Q: The target is a bacterial VOC domain-containing protein: MPVVGIGGVFFRARDPKALLQWYQSHLGIMTTDDYQWRQAAGPTVFMPFSETTDYFPADKPWMMNFRVTELDALLASLRAAGIDVTTDAAWDTPETGRFARIIDPEGNPVELWEPPAA

The starting binder is a nanobody: DVQLQESGGGLVQAGGSLRLSCAASGSLSSFESVGWWRQAPGKEREFVARIWVLGRPDLADSVKGRFTISIDSAENTLALQMNRLKPEDTAVYYCFAEGLDSYWGQGTQVTVSS

In silico complex, binder last:
Amino acid sequence: MPVVGIGGVFFRARDPKALLQWYQSHLGIMTTDDYQWRQAAGPTVFMPFSETTDYFPADKPWMMNFRVTELDALLASLRAAGIDVTTDAAWDTPETGRFARIIDPEGNPVELWEPPAA
Amino acid sequence: DVQLQESGGGLVQAGGSLRLSCAASGSLSSFESVGWWRQAPGKEREFVARIWVLGRPDLADSVKGRFTISIDSAENTLALQMNRLKPEDTAVYYCFAEGLDSYWGQGTQVTVSS
């Protein structure tokens, strides 16, 4: 199988430098490599949703979901930095793990997912 | 071409519990979402609960705290545990799977008597 993974994610931003710094500071994205983020091994879901989905806003053609360890610690850090975090106890189950939603400074939704313990 | 078959409906007194099941001919994990909708006589079909592809549940406000949705991986079935049932929960409950194509089950009647 010649395709072995996602090699990059590229998106438009009004202020790319400020936006990248935000992701680096709060989520630790690209903190170990100027060009490349070496991700921990784990599953990635690649799935087109219907254009009428309400899983993420209709004016956004995609949404980023990040696998997370220690979600509670991350959410505490985000809240301390003044970032609004959306959670719902009904989202979290032992079978599916835990979820949170945030919005980046340019209005892009981001989902944080801590998979269930093995 | 996925087939969905509901079971577990019936008559129950207010305050009681029922567990609905939906058996699928294809893997439930291959859908954008799988869930339950309901329709009372003379009313529009309304959302009850669903599980998104990564497993995150989403429940209507009217059933939060009373209903639980889950997937049984061993049986490849979607389940709806309904507790503290009220007469207003009376409806036909439909299993629904949304993905590249959408599929509905035939429905199962839930009747809650006062």

How does it sit on the target?

A: Mostly through CDR2. With each chain numbered sequentially, binder W52, V53 and L54 cover a largely hydrophobic patch formed by target V45, M47, F49, Y55, F99 and W113. Binder R50, R56 and framework K64 form salt bridges with target D54, E111 and D88, respectively, while CDR1 and CDR3 add hydrogen bonds around target S50. All structures and outcomes here are computed predictions, plausible but untested by experiment.

Q: Does W52Y leave the binder's affinity intact?

A: No, predicted affinity drops. In CDR2, W52 rests against target F49, D54 and Y55, and with tyrosine the binder has no reliable placement. The broader tryptophan ring may be needed to cover this patch. The starting design remains the incumbent, meaning the best so far.

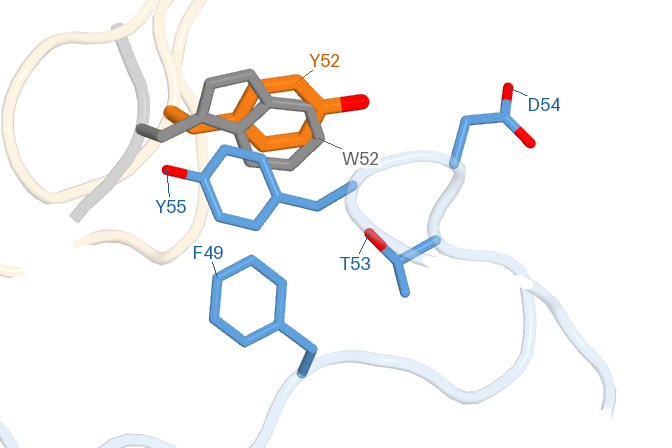
W52Y beside target F49, D54 and Y55, with the old side chain gray, the new one orange and target residues blue. Each close-up shows one of several predicted models, with close polar atoms joined by dashes; some don't hold up in repeat predictions, and the text doesn't count them.

Q: If E32D were made, would binding suffer?

A: Yes, binding is predicted to suffer. E32 in CDR1 lies against target F49 and hydrogen-bonds to target T53 and the S50 backbone. Aspartate keeps the charge but is one carbon shorter, so it may not reach these partners, although its pose is too uncertain to tell.

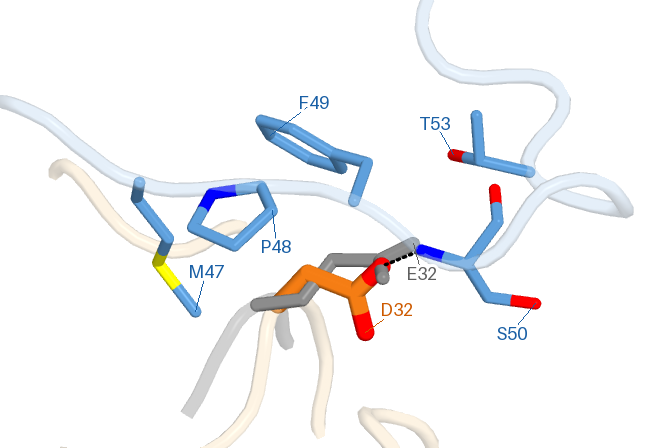
E32D near target F49, S50 and T53.

Q: Is F31G bad news for binding?

A: Neither good nor bad, as modelled, so the incumbent stays. This CDR1 position only grazes target M47 with or without its ring, which suggests the ring contributes little. The hydrogen bond from binder E98 to target S50 also disappears, at no evident cost.

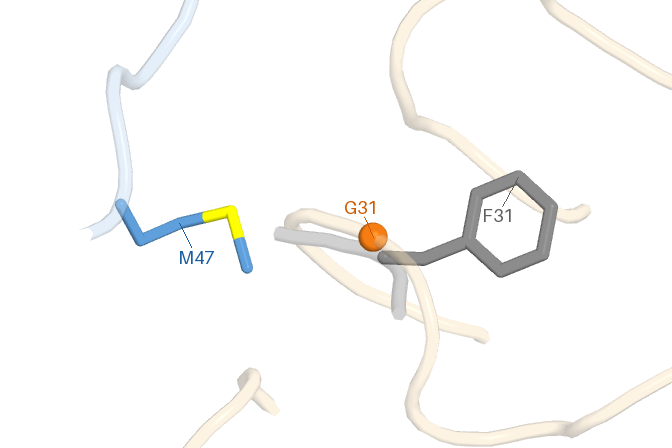
F31G next to target M47.

Q: Does S30T+R56Y preserve affinity?

A: No, computed affinity falls. Binder S30 merely brushes target M47, whereas R56 lies against target Y55, W91 and F99 and pairs with E111. Losing that salt bridge is a plausible cause, but the design has no dependable pose and the two replacements cannot be separated.

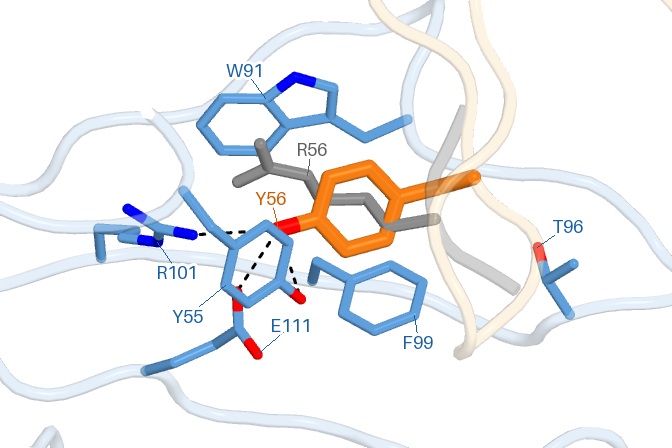
R56Y among target Y55, W91, F99, R101 and E111.

Q: Would binding suffer with R56F+P57A?

A: Yes, it is expected to suffer, and the binding arrangement becomes uncertain. Phenylalanine removes the positive charge close to target R101, but it cannot pair with target E111. Alanine takes away the proline ring that rests on target W91. Either loss could matter.

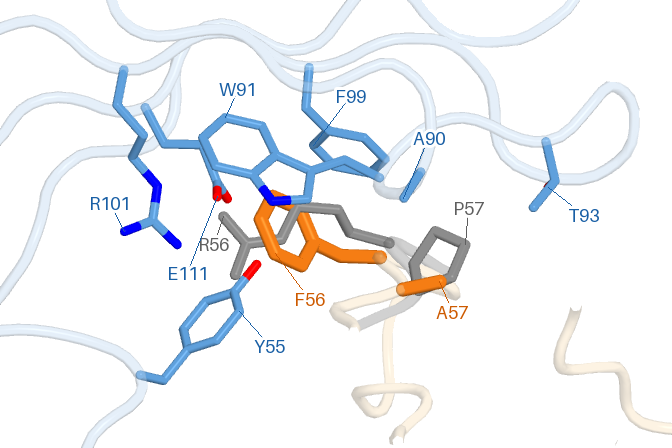
R56F+P57A with target Y55, W91, F99 and E111.

Q: Is E98N bad news for the binder?

A: No, predicted binding is about the same, and the incumbent keeps its place. E98 in CDR3 hydrogen-bonds to target S50, which asparagine hardly reaches. That bond again looks dispensable.

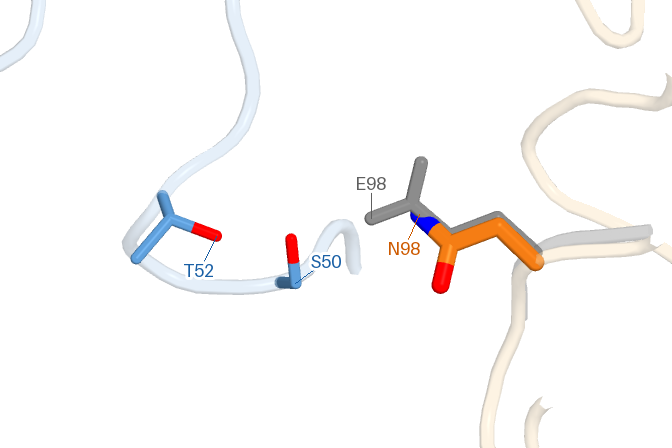
E98N beside target S50 and T52.

Q: Does P57R leave affinity intact?

A: Predicted affinity actually increases, by a large margin. Where proline simply leans on target W91, R57 makes a backbone-to-backbone hydrogen bond with it and lies against target T93. Proline has no backbone NH to donate, so replacing it may be what permits the bond. Binder D58 also gains a hydrogen bond to target W91, while binder W52 loses contact with target D54. This design becomes the incumbent.

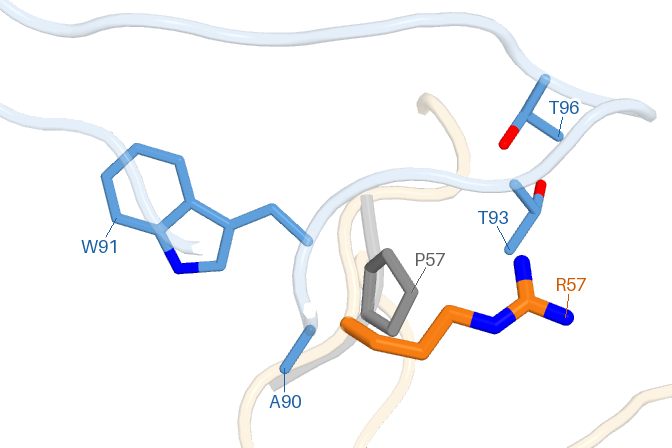
P57R alongside target A90, W91, T93 and T96.

Q: If E32W+L54V were added, would binding suffer?

A: Yes, modelled binding suffers badly. W32 contacts target M47, F49 and S50 and hydrogen-bonds to the P48 backbone, but gives up glutamate's bonds to target S50 and T53. V54 touches the same target residues as leucine: V45, F99 and W113. The lost bonds or a looser fit of the shorter valine could be responsible.

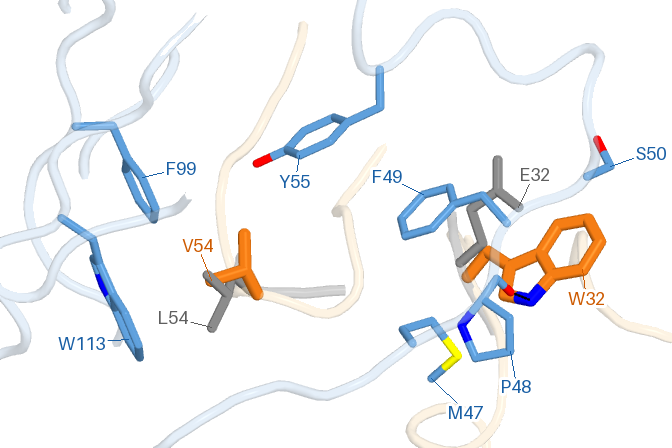
E32W+L54V with target P48, F49, S50, F99 and W113.

Q: Is W52Y bad news now that R57 is present?

A: Yes, it is bad news for predicted binding here too. Tyrosine keeps the contact with target Y55 but loses F49, and binder D58 loses its bond to target W91. This supports the idea that tryptophan's size lets it span both aromatic neighbours.

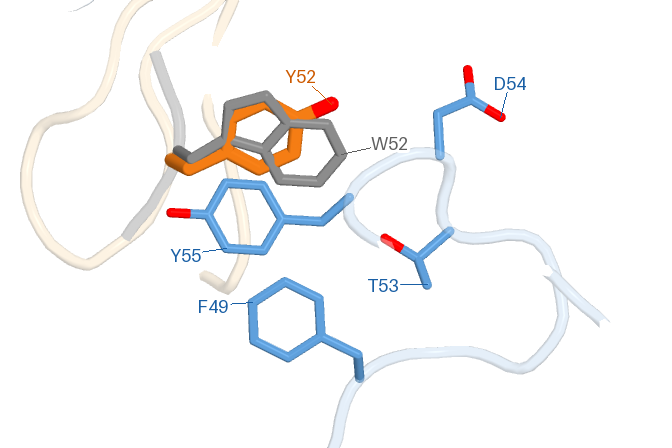
W52Y near target F49, T53, D54 and Y55.

Q: Does affinity survive D58S?

A: No, it drops in the prediction. D58 in CDR2 accepts a hydrogen bond from target W91, while serine makes no lasting contact with the target. That bond may help in this incumbent, or aspartate may support the loop's shape.

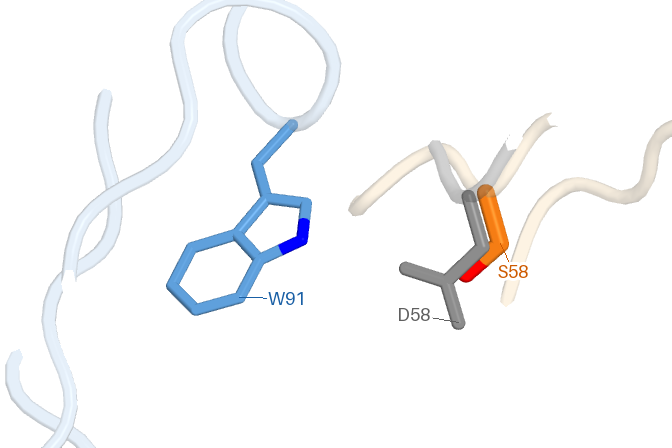
D58S beside target W91.

Q: Would V53F+L54Y hurt binding?

A: Yes, predicted binding is far worse, with no trustworthy pose. In the incumbent, V53 fits against target M47 and F49, and L54 against target V45, F99 and W113. Two aromatic rings may be too bulky for this space, though neither can be blamed individually.

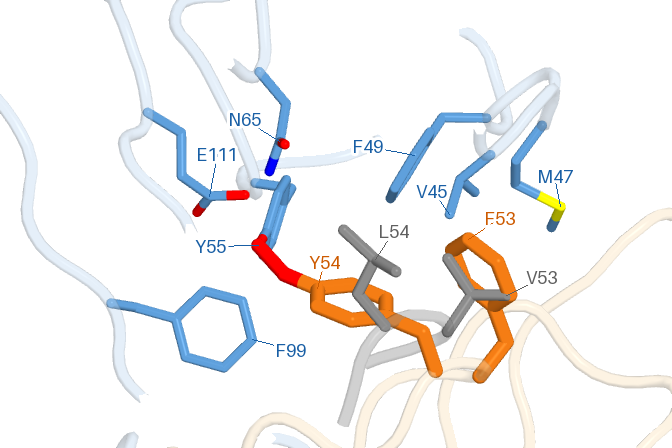
V53F+L54Y among target V45, M47, F49 and F99.

Q: Does L59F spell trouble for binding?

A: No, the prediction is good news. L59 in CDR2 scarcely meets target A90, whereas phenylalanine settles against it, and binder K64 now contacts A90 too. The larger ring probably covers this small nonpolar side chain better. The gain comes even though binder D58 loses its bond to target W91. The incumbent is now P57R+L59F.

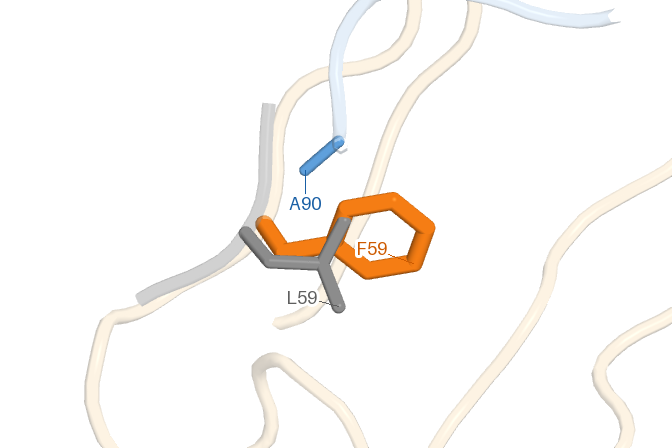
L59F next to target A90.

Q: Does G55T+D58F leave affinity intact?

A: No, computed affinity drops steeply, and the binder cannot be placed reliably. The G55 backbone hydrogen-bonds to target T96, while D58 by now only skims target W91. Threonine may distort a turn that needs glycine's flexibility, or phenylalanine may crowd the interface.

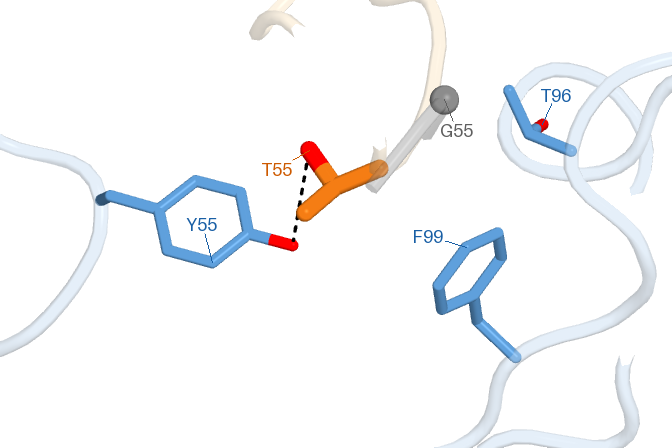
G55T with target Y55, T96 and F99.

Q: If R57A were made, would binding suffer?

A: Yes, it is predicted to weaken. Alanine keeps the backbone bond to target W91 but loses arginine's contact with target T93 and the hydrogen bond it makes to target T96 in this incumbent. Binder E98 also lets go of target S50. The arginine side chain therefore seems to contribute something beyond the backbone bond.

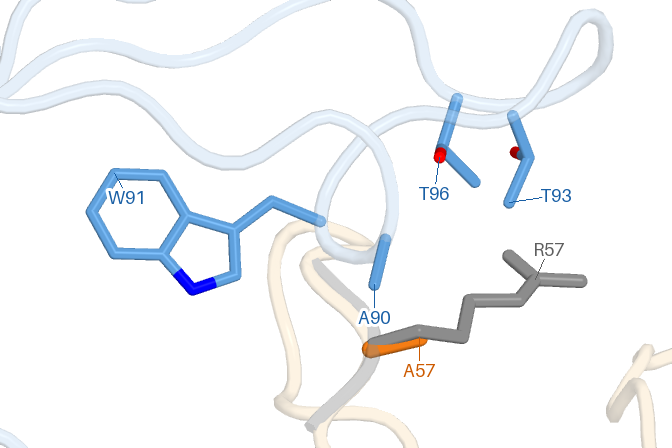
R57A beside target W91, T93 and T96.

Q: Is L54N bad news for binding?

A: Yes, in the model it is. Asparagine leaves leucine's target partners V45, F99 and W113, touching target Y55 and hydrogen-bonding to Y55 and E111 instead. Binder R57 also gains a bond to target T93. The added polar contacts apparently do not repay the lost hydrophobic packing.

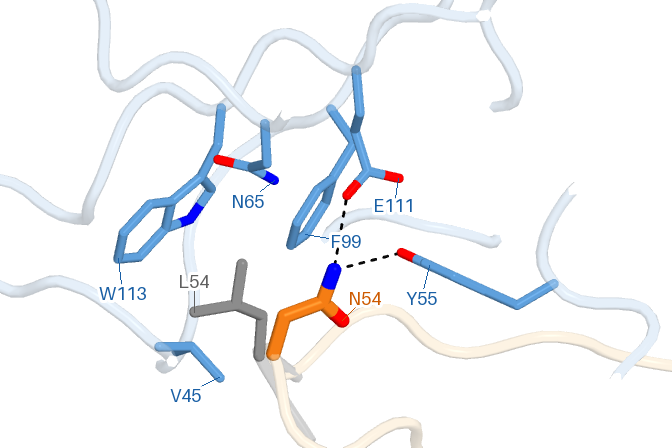
L54N amid target V45, Y55, F99, E111 and W113.

Q: Does E98K+S102D keep affinity where it is?

A: No, predicted affinity actually rises, and this design becomes the incumbent. In CDR3, K98 hydrogen-bonds to target T52, where glutamate bonds to target S50. Binder position 102 has no persistent target contact before or after. The new bond or the rearranged charges on the loop may help, but the contacts do not establish which replacement matters.

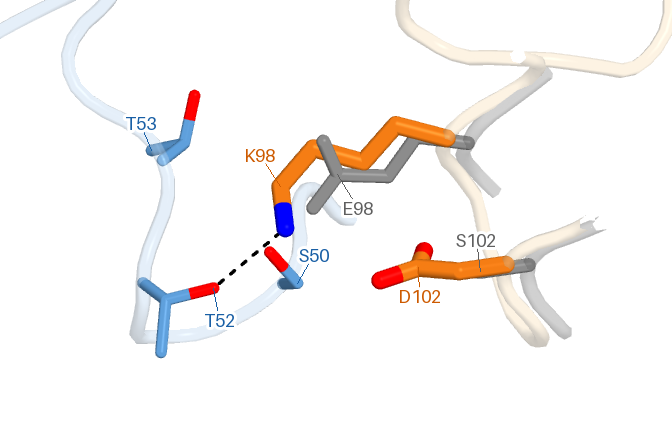
E98K+S102D with target S50, T52 and T53.

Q: Which design is best overall?

A: The one carrying P57R+L59F+E98K+S102D. It is predicted to bind far better than the start, with a confidently modelled interface. Its sequence is: DVQLQESGGGLVQAGGSLRLSCAASGSLSSFESVGWWRQAPGKEREFVARIWVLGRRDFADSVKGRFTISIDSAENTLALQMNRLKPEDTAVYYCFAKGLDDYWGQGTQVTVSS

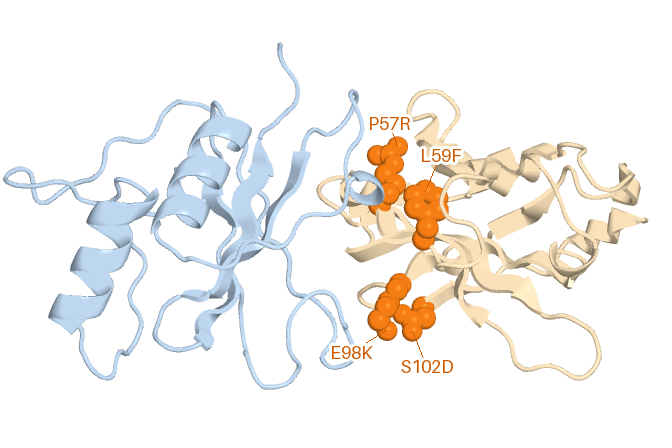
The whole final complex, with the target pale blue, the binder pale orange and side chains that differ from the start as orange spheres.

Q: What does this target want from a binder?

A: The predictions favor a CDR2 that closely fits the target's hydrophobic patch. That means tryptophan at binder position 52, spanning target F49 and Y55, and aliphatic side chains at 53 and 54, with leucine reaching target V45, F99 and W113. They also favor keeping binder G55, which bonds to target T96, and R56, which pairs with target E111, although the evidence at 53, 55 and 56 comes only from paired replacements.

Further along the binder, they favor arginine at 57, whose backbone bonds to target W91 and whose side chain reaches target T93 and T96. Aspartate is preferred to serine at 58, and phenylalanine at 59 covers target A90. Around this core, the best design keeps binder E32 with its hydrogen bonds and the salt bridges of binder R50 and K64, and it adds K98 and D102 together. The ring of binder F31 appears optional.

The predictions argue against shortening binder E32, shrinking W52 or R57, making L54 polar, or putting aromatic rings at both 53 and 54. Chemically conservative replacements can still be costly here, and new hydrogen bonds seem a poor trade for covering the hydrophobic patch.